A histidine stands amid the target surface considered here, its ring able both to hydrogen-bond and to lie against nonpolar side chains. Around it are leucines, a threonine, a tyrosine and several basic residues. The target is a CARD domain-containing protein from Bilateria, possibly just one domain of it, and the binder is a 91-residue minibinder.

Target sequence: MDEKHKELLELHRSKFVRAIDVDRIYSILKSADVLSDDDISTINSQTSKTAKVEKLLDILPSKGMLAFQNLCHALETTYPHLLTLMFLGGNHKNATVATLTI

Starting binder: DNYAGMTIRELAQELRRILKRGPADHPAYAKAERKIEQLENHEGKSMEELLRILAQLLSALIDVFEGNDAILDAIAAVVVALAARIVKDHQ

Modelled complex:
């Protein structure tokens, strides 16, 4: 995962932990080969909803260069406000904001 | 979807209307209101400053409306339109 994407995830970590239900995004992340069945089992072994999101966010940085893009795809339909917050936090000067409006 | 063509001030006023539906005693409510006021009075501010204010506003609104997916989806749509208008006006 790109270093600035890791920084964006860390910047918003507390909001992700409070908001995300991992069950809503597993199918998208699994179909994109970001999470294996073993990864999902590890996340689901956590004792609380928030601990599951913490574990997901610990695992994602190690899942290759497409992990962030596929997380954004999963958030687009489930938690669009979190996606919007990340884009506003990441770039103030360019087509990233315009791409978000598309 | 009715946000096309709306000004920065009009979009900020839409977020004010949404905020008024929230719990006024929430710790983040006053911050959200202050950021909306800063966007309503946007003249003279750089694009970079306005986008920073908008991000701070969205962060506060997510806290105020935590757990209300329908309102948060509406907020996201207005914020996207507002960000797009800020960029357009500063090109």
């Amino acid at each position: 995962m790109d270093e600035k994407h890791k920084e964006l995830l860390e910047l918003h970590r507390s909001k992700f932990v409070r908001a995300i239900d991992v069950d809503r995004i597993y199918s998208i992340l699994k179909s994109a080969d970001v999470l294996s069945d073993d990864d999902i089992s590890t996340i689901n072994s956590q004792t609380s909803k928030t601990a599951k999101v913490e574990k997901l966010l610990d695992i994602l940085p190690s899942k290759g260069m497409l992990a962030f893009q596929n997380l954004c795809h999963a958030l687009e339909t489930t938690y669009p406000h979190l996606l919007t917050l990340m884009f506003l936090g990441g770039n103030h000067k360019n087509a990233t904001v315009a791409t978000l409006t598309i | 979807d009715n946000y096309a063509g709306m000004t920065i001030r009009e979009l900020a006023q839409e977020l004010r209307r949404i905020l008024k539906r929230g719990p006024a005693d929430h710790p983040a409510y006053a911050k959200a209101e202050r950021k909306i006021e800063q966007l309503e009075n946007h003249e003279g501010k750089s694009m970079e400053e306005l986008l920073r204010i908008l991000a701070q506003l969205l962060s506060a609104l997510i806290d105020v409306f935590e757990g209300n997916d329908a309102i948060l989806d509406a907020i996201a749509a207005v914020v996207v339109a507002l960000a797009a208008r800020i960029v357009k006006d500063h090109q």

All structures and binding changes here are computed predictions, not laboratory observations.

At the start, the binder's third helix lays L54, A55, L58 and I62 against a patch formed by target H81, T84, L85 and L88. Its fourth helix adds L72, A76, V79 and V80, while its D63, E66 and D69 form salt bridges with the target's basic residues. Each step changes the binder and is compared with the working design, the best one so far.

Step 1. Does E49->K reduce how well the binder is predicted to hold the target?

Result: No, the predicted hold is about the same. Position 49, in the third helix, makes no lasting contact with either charge, which probably explains the tolerance. Binder D73 picks up a contact with target P80, to no evident benefit. The change is not kept.

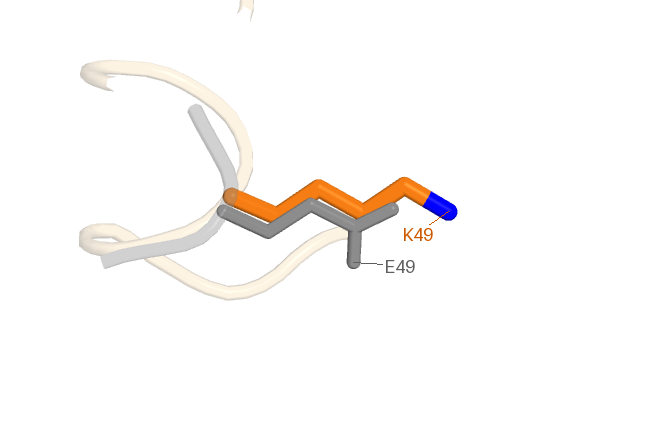
E49->K, with no target residue near enough to draw; close-ups show old side chains in gray, new ones in orange and target residues in blue. The close-ups each come from a single predicted structure, whose polar contacts are dashed; the text follows the consensus of the predictions, so the two can differ.

Step 2. Is the D69->W variant worth synthesizing if the goal is tighter predicted binding?

Result: No, it is predicted to bind worse. In the fourth helix, D69 forms a salt bridge with target R24, whereas tryptophan lies against target Y79 and H81. The bulky ring apparently fits too poorly to repay the lost charge pair, and aspartate stays.

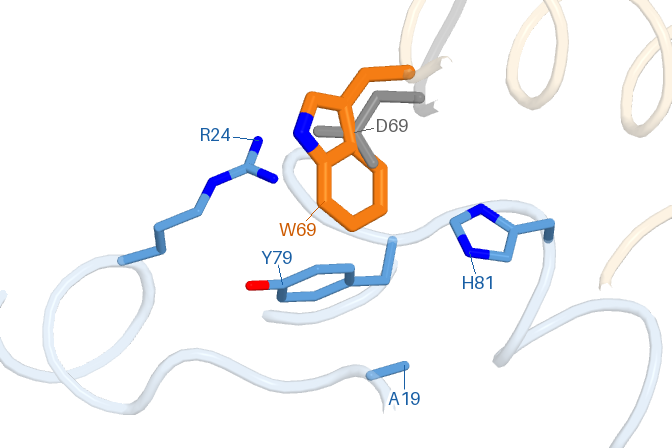
D69->W beside target R24, Y79 and H81.

Step 3. If we make L58->V, do we lose predicted affinity?

Result: Yes, it falls sharply. L58 reaches from the third helix to target T84, L85 and L88, and with valine no reliable bound arrangement emerges. Valine is shorter and less suited to a helix, so it may leave a gap in the middle of the interface. Leucine stays.

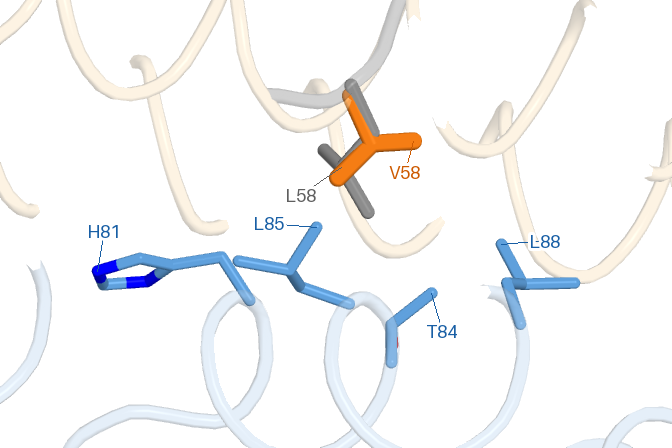
L58->V near target H81, T84, L85 and L88.

Step 4. Does D69->L loosen the modelled hold on the target?

Result: No, the modelled hold becomes firmer. The salt bridge to target R24 gives way to packing against target Y79. Since tryptophan also reaches Y79 yet fares worse, the inference is that this spot suits a moderately sized nonpolar group, and that greasiness alone is insufficient. This variant becomes the working design.

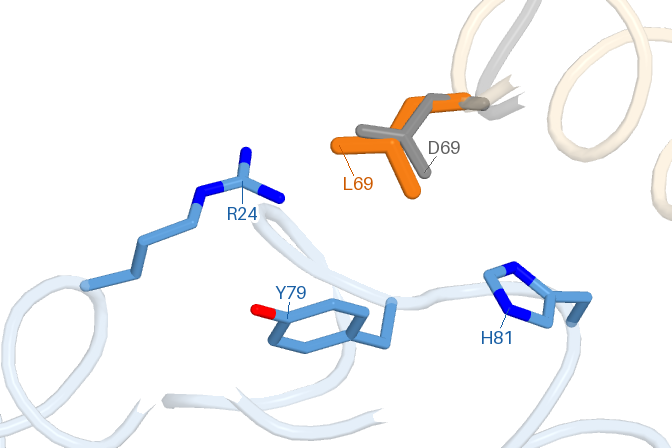
D69->L among target R24, Y79 and H81.

Step 5. Do the predictions justify making a variant with L58->F, S59->V, A76->I and A83->S?

Result: No, it is expected to bind far worse, and its position on the target is uncertain. Phenylalanine may crowd target T84 and L85, and valine cannot reproduce the side-chain hydrogen bond from S59 to target K15. Isoleucine adds bulk where A76 meets target P80 and H81, while A83 only grazes the target to begin with. The blame cannot be divided, and all four changes are dropped.

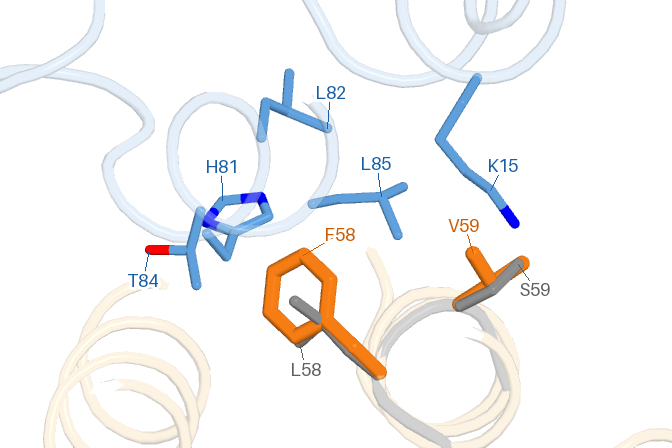
L58->F and S59->V, overlaid on the earlier pose, near target K15, H81, T84 and L85.

Step 6. Does N68->D cost any predicted affinity?

Result: No, it is essentially kept. Neither the amide nor the acid at this loop position engages the target steadily. Binder V87 loses its contact with target V97, which suggests that contact is dispensable. The working design stays as it is.

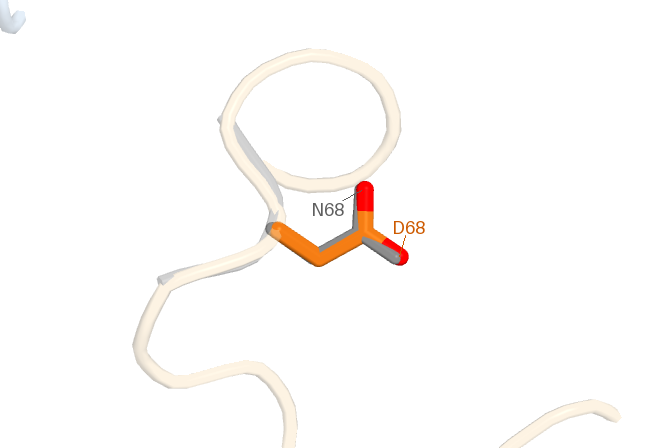
N68->D, with no target residue close enough to show.

Step 7. Does G5->K weaken the binder's computed grip?

Result: No, the computed grip is little affected. This loop position near the binder's N-terminus has no stable target contact before or after, so the new charge seems to have nothing to pair with. It is not adopted.

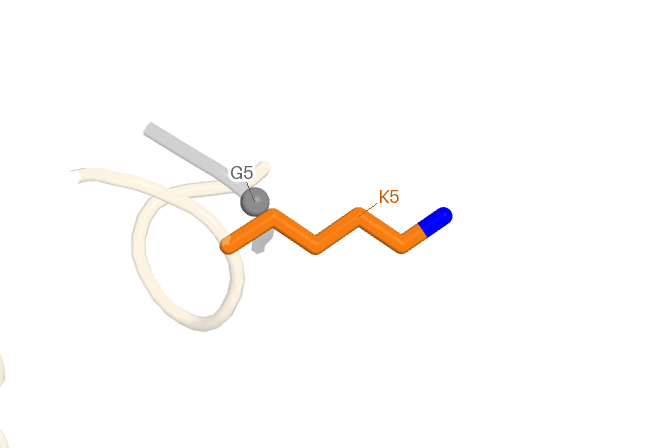
G5->K, with no target residue within drawing range.

Step 8. For tighter predicted binding, is V79->W worth making?

Result: No, binding is predicted to be much worse. V79 rests on target T84 from the fourth helix, and the tryptophan variant has no dependable placement on the target. Most likely the large ring cannot fit where the two proteins approach closely. Valine is retained.

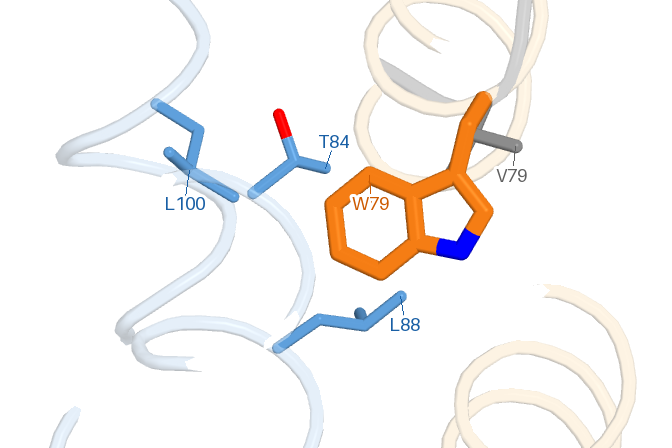
V79->W, overlaid on the earlier pose, with target T84, L88 and L100.

Step 9. If we combine S59->D, L69->F, D73->S and A77->P, do we lose predicted affinity?

Result: Yes, it falls. D59 keeps the backbone hydrogen bond to target K15 and replaces the other hydrogen bond with a salt bridge. F69 touches target R24 as well as Y79, and position 73 still just brushes target P80. These contacts do not explain the loss. Proline at 77 makes no steady contact but could distort the fourth helix, although no change is isolated here. The set is discarded.

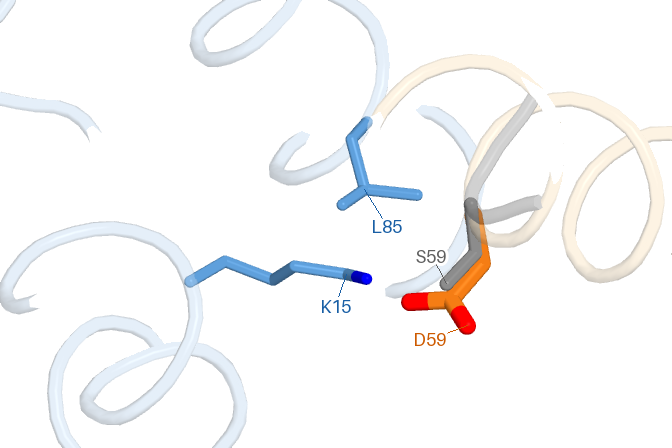
S59->D beside target K15 and L85.

Step 10. Do A28->K, L69->D, A77->V and A83->Y together reduce the predicted hold?

Result: Yes, greatly. Position 69 gives up target Y79 and recovers its salt bridge with R24, undoing step 4, which plausibly accounts for part of the drop. Y83 packs against target F87 and L88, where alanine hardly reaches the target, while binder V87 loses target V97. Positions 28 and 77 stay out of contact. The added packing does not rescue the set, and none of it is kept.

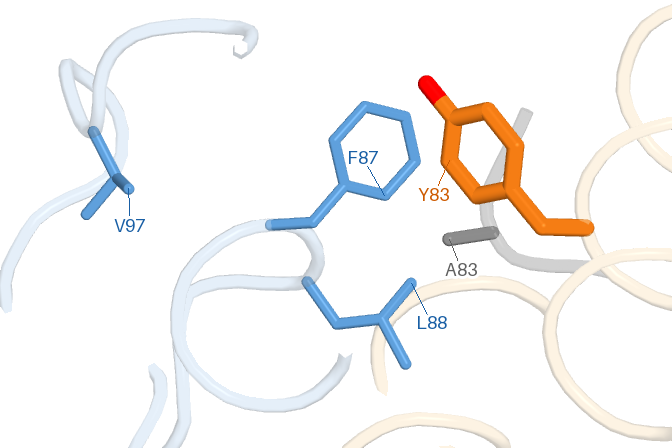
A83->Y with target F87, L88 and V97.

Step 11. Is a variant with A55->Q, I62->V, D63->E and L72->E a promising candidate for tighter binding?

Result: No, it is predicted to bind far worse, with no trustworthy model of the complex. All four positions are in the interface: A55 meets target L88, I62 meets K15, H81 and L85, D63 pairs with K15 and R18, and L72 leans on H81. Shortening I62 and putting polar groups at 55 and 72 may spoil the nonpolar packing, but their separate effects are unknown. The working design stands.

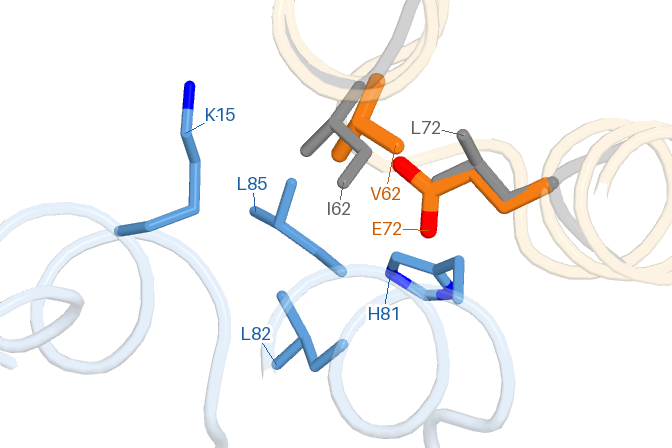
I62->V and L72->E, overlaid on the earlier pose, around target K15, H81, L82 and L85.

Step 12. If we make K31->E, does modelled affinity drop?

Result: No, it stays about level. Position 31 lies in the second helix and holds no target contact in either form. As in step 1, reversing a charge that has no partner on the target seems to matter little. Lysine remains.

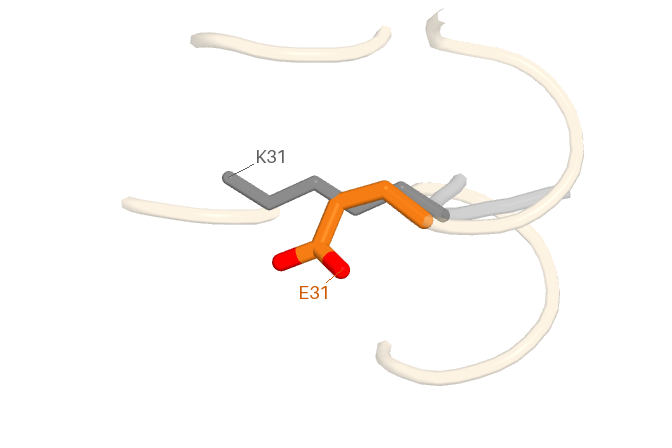
K31->E, with no target residue nearby to draw.

Step 13. Do L51->M, L58->Q, I62->L and A83->G loosen the expected hold?

Result: Yes, the expected hold is much weaker, and the binder's placement is doubtful. L51 and A83 only skim target L88 and V97, but L58 and I62 are central, both meeting target L85. Glutamine brings a polar amide to that nonpolar patch, and leucine alters the branching at 62. Step 3 makes position 58 a suspect without settling the matter. Nothing carries forward.

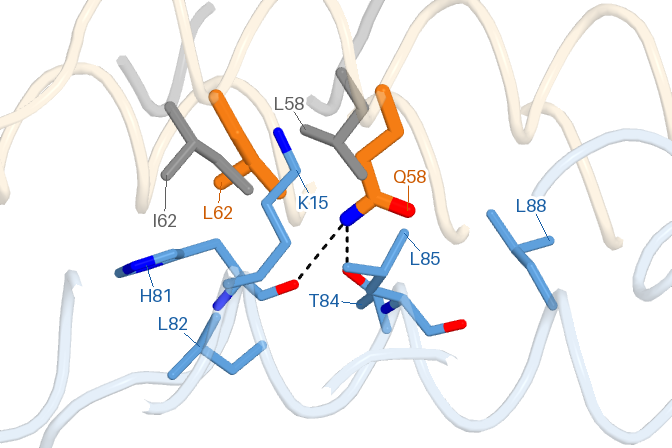
L58->Q and I62->L near target K15, H81, T84, L85 and L88.

Step 14. Would the predictions support synthesizing D1->S, A30->K, L57->A and L69->E together?

Result: No, this variant is predicted to bind much worse. E69 trades packing on target Y79 for a salt bridge with R24, and binder I62 loses contact with target K15. An acid at 69 again accompanies a poorer outcome. Positions 1, 30 and 57 have no steady target contacts, though trimming L57 could disturb the binder's own packing. The changes are set aside.

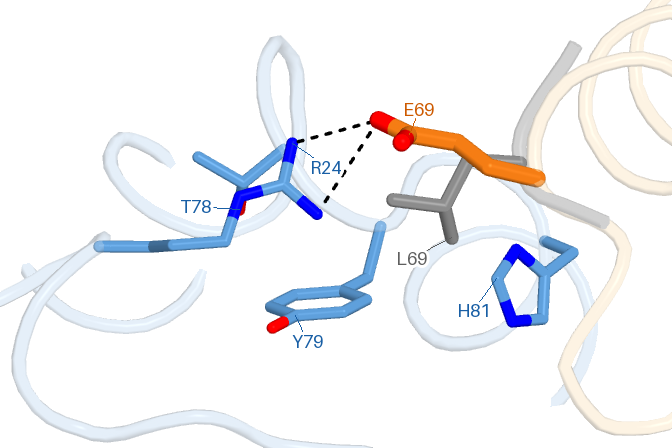
L69->E near target R24, Y79 and H81.

Step 15. If we make D1->S, N68->D, V80->R and A84->G, do we lose predicted affinity?

Result: No, we gain it. In the fourth helix, V80 packs against target L100. Arginine instead hydrogen-bonds to target T84 and the backbone of P80, and packs against T84 and I102, a role suited to its long stem and polar tip. G84 gives up alanine's contact with target T101, while positions 1 and 68 remain unengaged. R80 is a plausible source of the gain, but it is not tested alone. All four changes enter the working design.

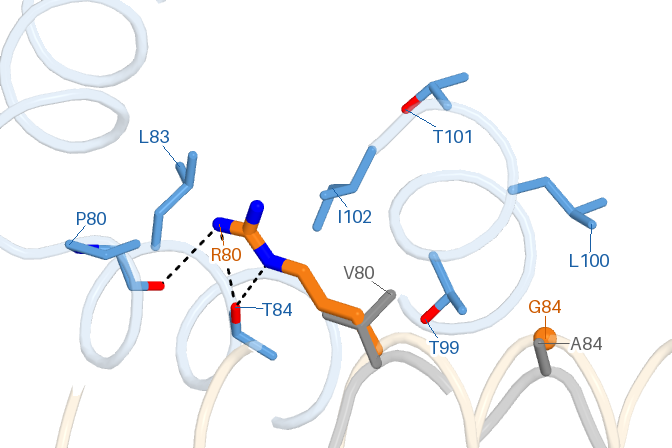
V80->R and A84->G with target P80, T84, L100, T101 and I102.

Step 16. Do E48->K, D63->L, D73->N and R80->E reduce the computed hold?

Result: Yes, the computed hold is far weaker, and no convincing complex emerges. Leucine cannot keep D63's salt bridge to target K15, and glutamate cannot donate R80's hydrogen bonds. The contacts of E48 with target H92 and of D73 with target P80 may also suffer. Any of these could contribute, and the set is dropped.

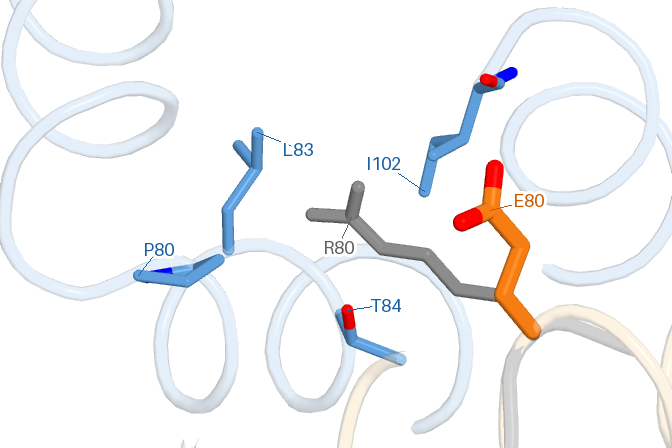
R80->E, overlaid on the earlier pose, near target P80, T84 and I102.

The best design overall is the one from step 15, carrying D1->S, N68->D, D69->L, V80->R and A84->G. It is predicted to bind far better than the starting binder, and its interface is modelled with confidence.

Final binder: SNYAGMTIRELAQELRRILKRGPADHPAYAKAERKIEQLENHEGKSMEELLRILAQLLSALIDVFEGDLAILDAIAAVVRALAGRIVKDHQ

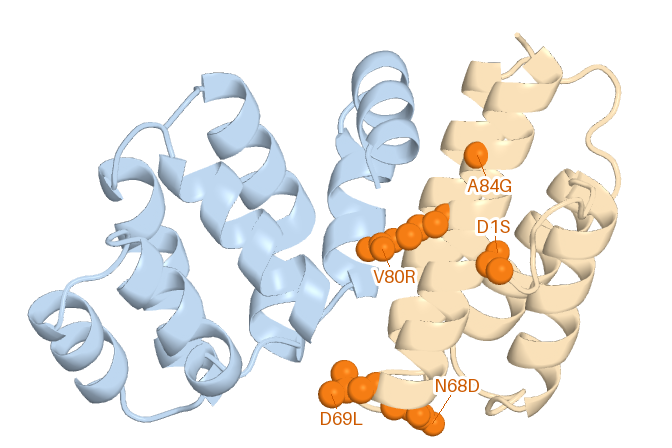
The whole final complex, with the target pale blue, the binder pale orange and side chains that differ from the start as orange spheres.

For this target, the predictions favor a closely fitted nonpolar center. Binder L58 and I62 cover target H81, T84 and L85, flanked by L54 and A55 on target L88, L72 and A76 on H81, and V79 on T84. The clearest evidence supports leucine at 58, a compact side chain at 79, and leucine at 69 against target Y79, which does better than the aspartate that pairs with R24.

Around that center, the favored design keeps polar partners: binder S59 and D63 for target K15, E66 for target R18, and R80 donating hydrogen bonds to target T84 and the P80 backbone. These rest on modelled contacts and grouped changes, so their individual worth is less certain.

The predictions argue against shortening L58, placing tryptophan at 69 or 79, returning an acid to 69, and reworking several central contacts at once. Single charge changes away from the interface offer little predicted benefit.